Scientist: The target is the ASCH domain-containing protein from Archaeoglobus profundus: MRFRSLRAVSQLMRKGVVATMRNGKYHDLIGREIVIRDSRNIVFAKARVIAVFENLKVFRKLLWKYSGFESLEAWEEKARELNMGRLPKYIVLLKLTEKLKTDPLCGFESAKELLKHTV

The starting minibinder is: MTFESFKKFINEDLKDIGSEKLEPVSFGGVPMEVRRLSEDILDMLISGGLIRFSADDIVLEILLELVKEEKEKRKQ

Backbone model:
Amino acid sequence: MRFRSLRAVSQLMRKGVVATMRNGKYHDLIGREIVIRDSRNIVFAKARVIAVFENLKVFRKLLWKYSGFESLEAWEEKARELNMGRLPKYIVLLKLTEKLKTDPLCGFESAKELLKHTV
Amino acid sequence: MTFESFKKFINEDLKDIGSEKLEPVSFGGVPMEVRRLSEDILDMLISGGLIRFSADDIVLEILLELVKEEKEKRKQ
Repeated sequence: MRFRSLRAVSQLMRKGVVATMRNGKYHDLIGREIVIRDSRNIVFAKARVIAVFENLKVFRKLLWKYSGFESLEAWEEKARELNMGRLPKYIVLLKLTEKLKTDPLCGFESAKELLKHTV
Repeated sequence: MTFESFKKFINEDLKDIGSEKLEPVSFGGVPMEVRRLSEDILDMLISGGLIRFSADDIVLEILLELVKEEKEKRKQ
């Protein structure tokens, strides 16, 4: 699974859990570990798929606090930006299981620095 | 643990809504106590294919929050 947002990467790496909107079907991977890749397609972590939700607003309102974004609206806007103006079909909940040697947040020691490099 | 086992295991007292008693559930060494506010909501969501999950503590907390929100709505 590839992440193009540093906010989502930071959420996963610092909090150990992330909610991410995806079109792919992760239902059969629930309880299993997957490799996590950065925007350069470099593996930096492993995470377990712990839940999959249909991408309904009731679930987005519940889960946006796990997205790494400042608001529900910010999360939805970024998801549309990355998906040709449409929200993806599913919300996938991931739990961090392993940090690998490559740290995608290297050099971002403060919220101020992180915000300067957030895409 | 399947979701159906999870529902049965936490208690079938949902029909007697008001004063509820949940049996403690140890899962990975952490007791899992889930107060069911509306089993109908979870049944609709799961049988409709809206949610699929593992019995992880974070997931169970999220589902508890969802059930609590629905119970508040039903009291009105």

Colleague: All structures and binding outcomes here are computed rather than measured, so they could be mistaken.

Scientist: Binder I17 sits in a loop, with no lasting contact to the target. Tell me if I17M compromises predicted binding.

Colleague: No, predicted binding is intact. Methionine makes no lasting contact either, so this swap of hydrophobic side chains probably goes unnoticed at the interface. The starting design remains the current lead.

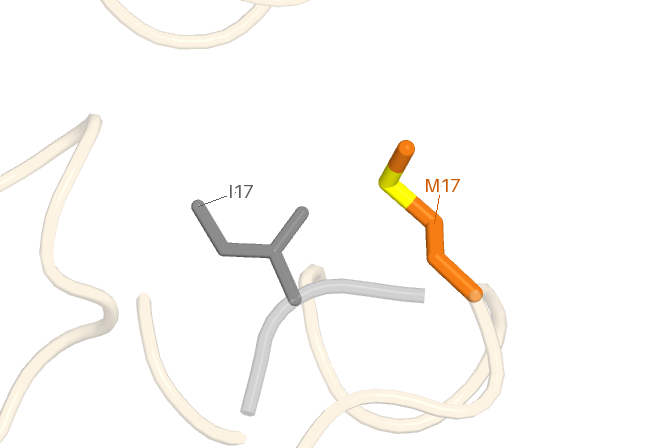
I17M, with the old binder laid onto the new pose and no target residue near enough to draw; close-ups show old side chains in gray, new ones in orange and target residues in blue. Dashes in these pictures mark polar contacts in a single prediction; some don't hold up in repeat predictions, and the text doesn't count them.

Scientist: E69, in the binder's second helix, grazes target L62. Is it correct to say that E69L outperforms the current lead in predicted binding?

Colleague: No, predicted performance is on par, so it isn't kept. Leucine also just grazes L62, probably burying too little surface to help. Elsewhere, binder R52 loses its salt bridge with target D28.

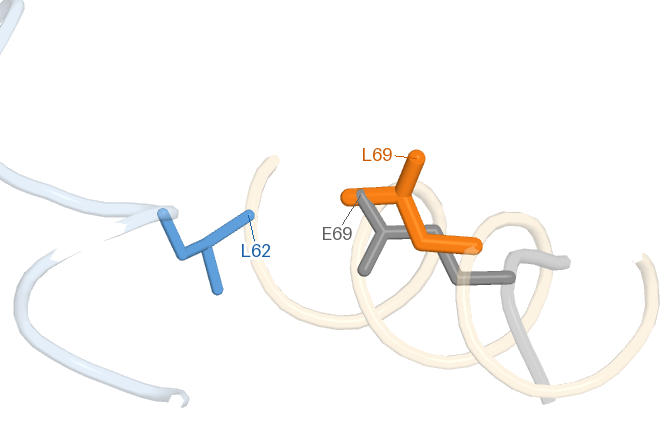
E69L beside target L62.

Scientist: In the same helix, I58 rests against target V17 and K95. Is I58T a predicted improvement?

Colleague: No, it's on par, and isoleucine stays. Threonine keeps the V17 contact and loses K95. It is smaller and more polar, but branches near the backbone as isoleucine does, which may preserve enough of the fit.

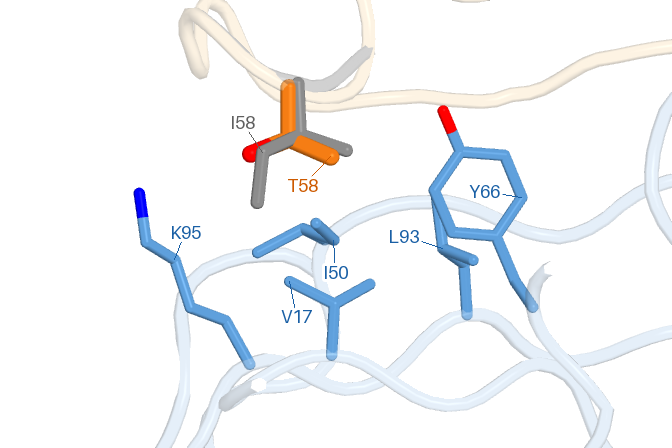
I58T among target V17, I50, Y66, L93 and K95.

Scientist: Does I58D, replacing that same isoleucine against target V17 and K95, reduce predicted binding?

Colleague: Yes, it is predicted to reduce it, so it is dropped. The complex has no reliable modelled arrangement from which to read contacts. Possibly, stripping water from a charged aspartate beside hydrophobic V17 costs more than the nearby lysine can repay.

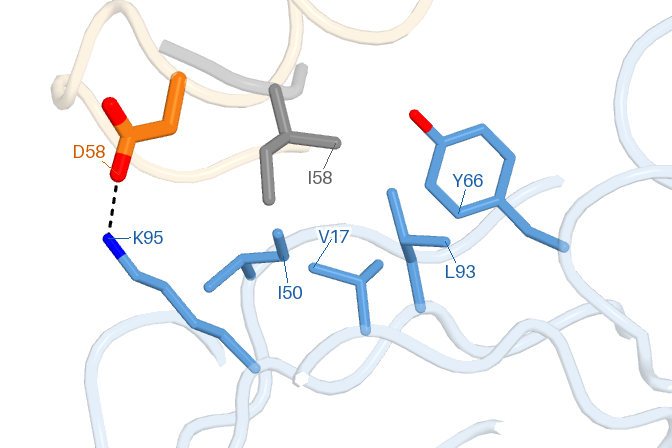
I58D with target V17, I50, Y66, L93 and K95.

Scientist: S38, in the binder's second strand, has no stable contact with the target. What is the net effect of S38G on binding?

Colleague: A predicted net gain, and S38G joins the current lead. Glycine has no stable contact either, so the contacts don't explain the gain. Its greater backbone freedom might help the binder settle.

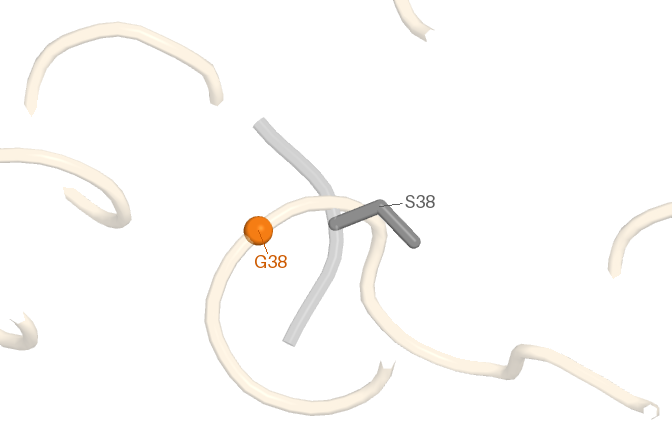
S38G, with no target residue close enough to show.

Scientist: In this lead, binder I58 lies against target V17, I50 and K95. Tell me if I58M compromises predicted binding.

Colleague: Yes, predicted binding is compromised, and I58 stays. Methionine retains only V17. Threonine lost K95 without penalty, so shape may be the issue: a long, flexible chain may fit this spot less well than a compact, branched one.

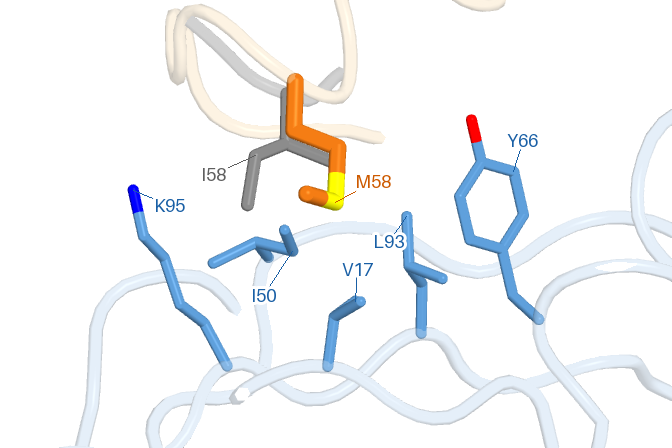
I58M amid target V17, I50, Y66, L93 and K95.

Scientist: Binder G18 is a loop residue without a persistent target contact. Is it correct to say that G18P outperforms the current lead?

Colleague: No, predicted binding is comparable, and glycine stays. Proline makes no persistent contact either. It restricts the backbone, but this loop seems to tolerate that.

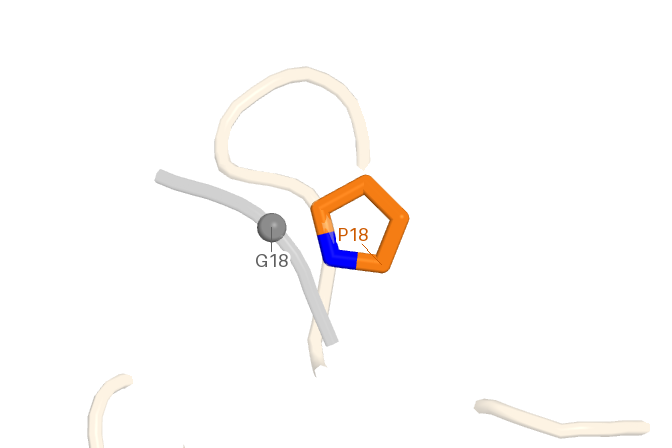
G18P, with no target residue within drawing distance.

Scientist: Another binder loop glycine, G28, lightly brushes target L56 and V58. Is G28S an improvement over the current lead?

Colleague: No, it's a step backward in predicted binding and is discarded. Serine doesn't maintain even those light contacts. The loop may need glycine's small size or unusual backbone angles to approach the target.

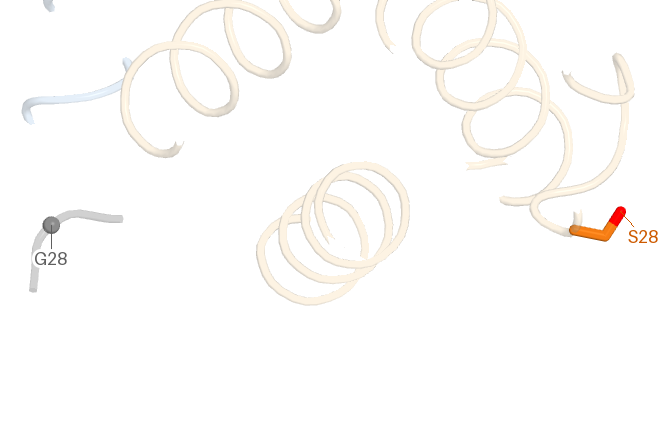
G28S, with the old binder laid onto the new pose and no target residue near enough to draw.

Scientist: L45, in the binder's third strand, only skims target F59 in the current lead. What is the net effect of L45R?

Colleague: A large net gain in predicted binding, so the current lead now carries S38G and L45R. The arginine itself has no stable target contact. Elsewhere, binder I41 now meets target I30, binder S47 meets target V58, and the backbone of binder L50 gains a hydrogen bond to target E54. Meanwhile, binder L50 loses target F59, and binder I58 loses target V17. Arginine's preference for water may encourage the binder to sit differently, though that is an inference.

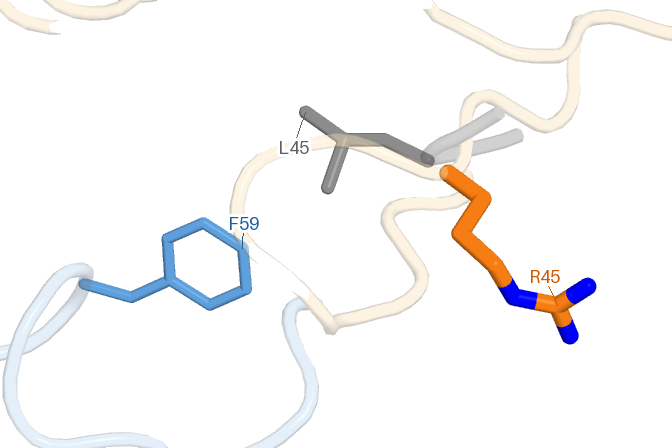
L45R near target F59.

Scientist: V59, in the binder's second helix, nestles against target I50 and A51. Tell me if V59I compromises predicted binding.

Colleague: No, predicted binding is intact but no better, so valine stays. Isoleucine keeps both contacts and also reaches target L93. There seems to be room for an extra carbon, but little reward for it.

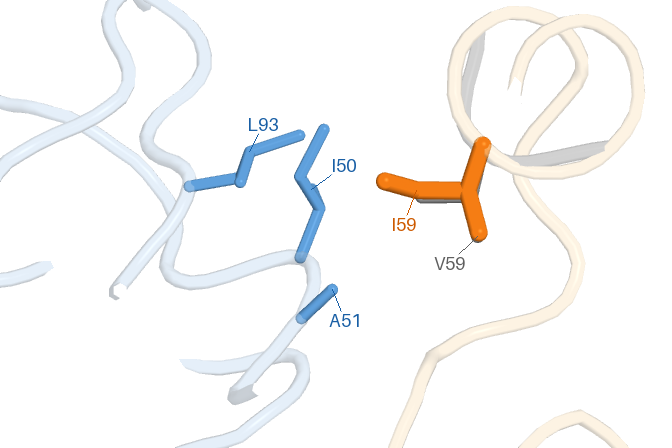
V59I with target I50, A51 and L93.

Scientist: Along that helix, E65 leans on target L62 and forms a salt bridge with target K65. Is it correct to say that E65Q outperforms the current lead?

Colleague: No, predicted performance is on par, and the lead stands. Neutral glutamine keeps the L62 contact but loses the salt bridge. That pairing may be worth little, as is common where water competes for the charges.

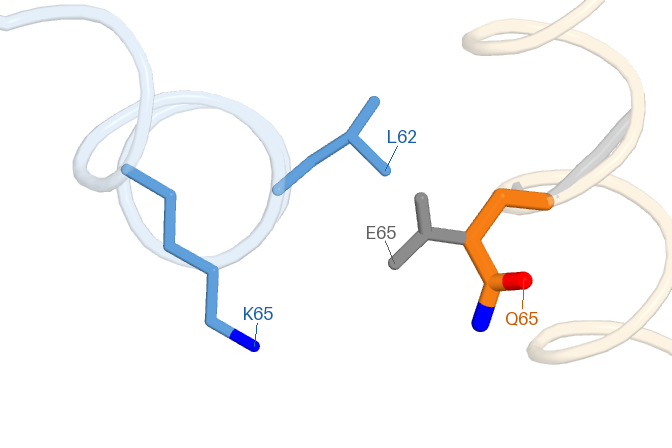
E65Q beside target L62 and K65.

Scientist: L50, in the binder's fourth strand, touches target E54 and hydrogen-bonds through its own backbone to that residue's backbone and side chain. Is L50M a predicted improvement?

Colleague: No, it's on par and isn't adopted. Methionine preserves all those interactions, probably because the hydrogen bonds don't require a particular binder side chain.

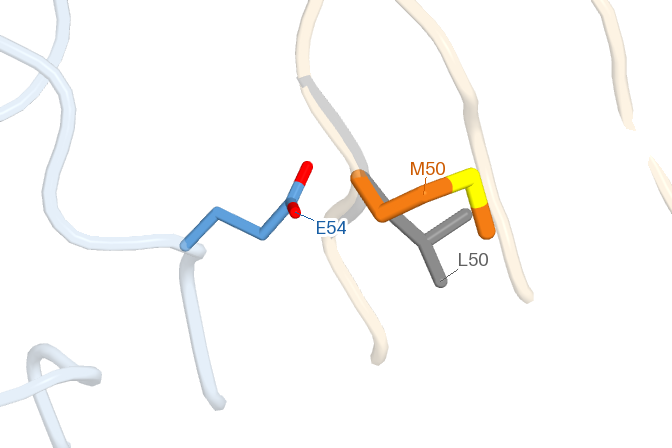
L50M next to target E54.

Scientist: Back at binder E65, with its target L62 contact and salt bridge to target K65, does E65K reduce predicted binding?

Colleague: No, predicted binding holds, and the lead is unchanged. Lysine still lies against L62, without the salt bridge. Tolerance of a reversed charge suggests that charge matters little here.

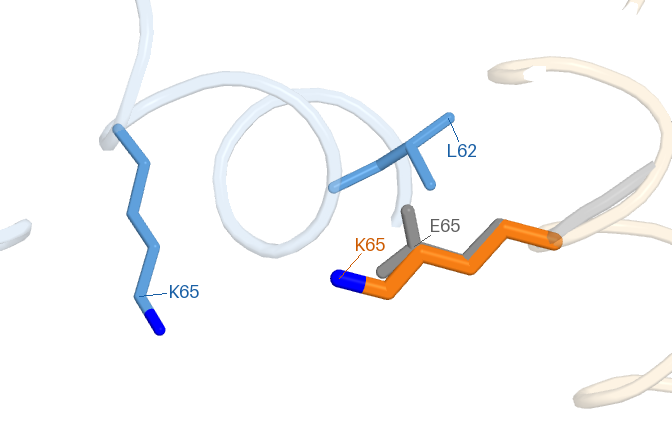
E65K with target L62 and K65.

Scientist: R52, in the binder's fourth strand, contacts target H27 and I30, forms a salt bridge with target D28, and shares a backbone hydrogen bond with target V52. What is the net effect of R52G?

Colleague: Essentially no net effect on predicted binding, so arginine stays. Glycine loses every side-chain contact but keeps the bond to V52. The backbone pairing appears to matter more than the arginine's contacts.

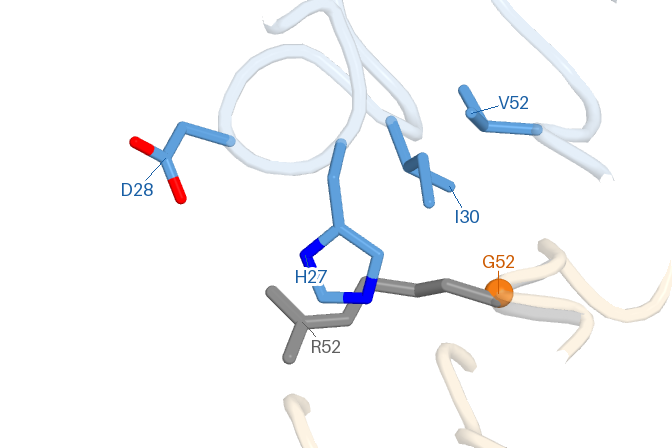
R52G with target H27, D28, I30 and V52.

Scientist: E65D shortens the binder glutamate that reaches target L62 and K65. Tell me if it compromises predicted binding.

Colleague: No, predicted binding is intact, with no gain to carry forward. Aspartate only brushes those residues and forms no salt bridge. Even close contact with L62 therefore seems dispensable at this position.

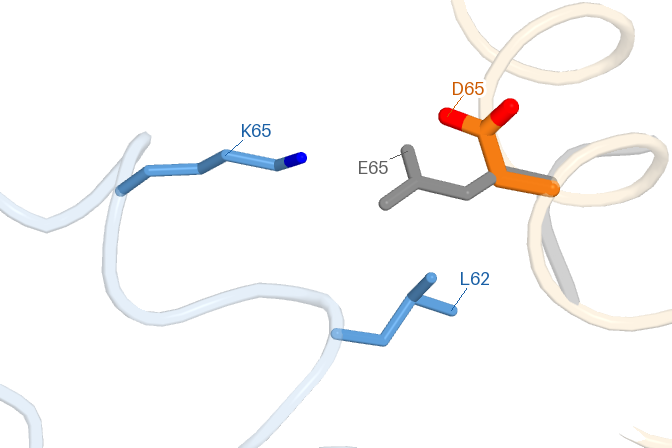
E65D near target L62 and K65.

Scientist: S47, in a binder loop, sits against target V58 and F59. Is it correct to say that S47T outperforms the current lead?

Colleague: No, the two are predicted to bind about equally, so serine stays. Threonine keeps V58 and loses F59, which binder I46 now touches. The loss and gain may offset each other.

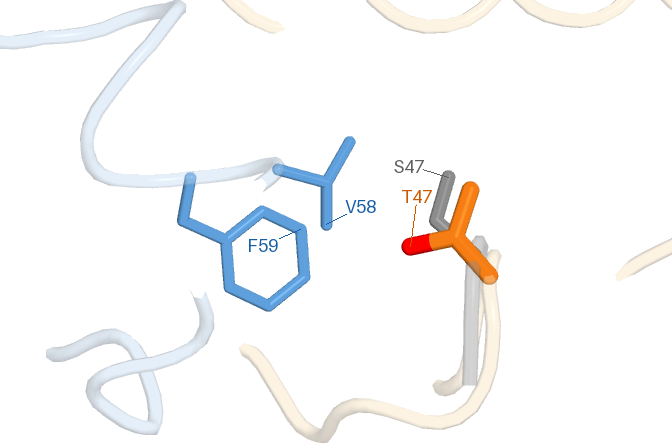
S47T beside target V58 and F59.

Scientist: F53, in the binder's fourth strand, rests on target A51. Is F53W an improvement in predicted binding?

Colleague: No, it's on par and is left out. Tryptophan still rests on A51, while binder V59 loses its contact there. The larger ring finds no new partner, which may be why its bulk adds nothing.

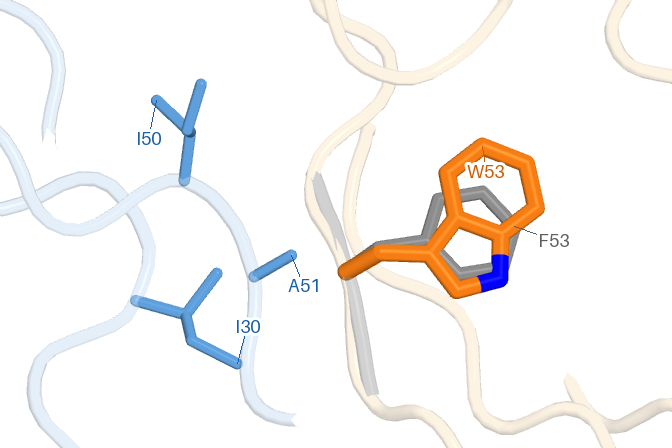
F53W among target I30, I50 and A51.

Scientist: Next door, binder S54 hydrogen-bonds to the backbone of target I50 through both its backbone and its hydroxyl. Does S54E reduce predicted binding?

Colleague: No, predicted binding holds, and the lead keeps serine. Glutamate retains the backbone pairing and trades the hydroxyl's bond for packing against I50 and a salt bridge with target R48. The trade appears roughly even.

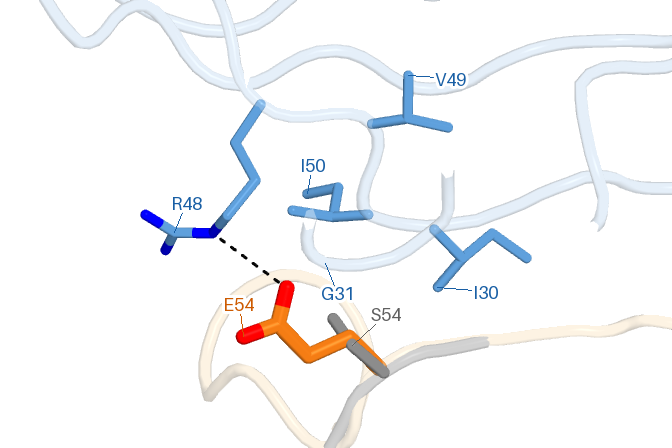
S54E with target I30, G31, R48, V49 and I50.

Scientist: Which design is best overall?

Colleague: The one carrying S38G and L45R. It is predicted to bind far better than the start, with a confidently modelled interface. Its sequence is: MTFESFKKFINEDLKDIGSEKLEPVSFGGVPMEVRRLGEDILDMRISGGLIRFSADDIVLEILLELVKEEKEKRKQ

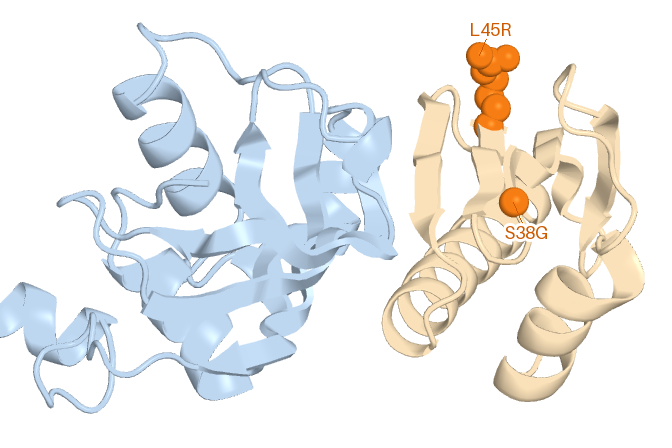
The final complex, with the target in pale blue, the binder in pale orange and side chains that differ from the start as orange spheres.

Scientist: What does this target want from a binder?

Colleague: The predictions favor a binder strand paired with the target's own, with backbone hydrogen bonds from binder positions 50, 52 and 54 to target E54, V52 and I50. That pairing survives each replacement tried at those positions, so their side chains seem fairly free to vary.

Around it, the models favor hydrophobic packing. Binder I51 meets target F53 and F59, an aromatic at binder 53 covers target A51, and valine or isoleucine at binder 59 meets target I50 and A51. Binder I62, L63 and L66 together cover target F53, F59, L62, L63 and Y66, though no trial tests them or I51.

The predictions also favor a compact, branched, uncharged side chain at binder 58, glycine at 28 and 38, and arginine over leucine at 45, with both gains apparently acting indirectly. They give no clear reward for extra bulk at binder 53 or 59, or for salt bridges from 52, 54 or 65. The choices they argue against are aspartate or methionine at binder 58 and serine at binder 28.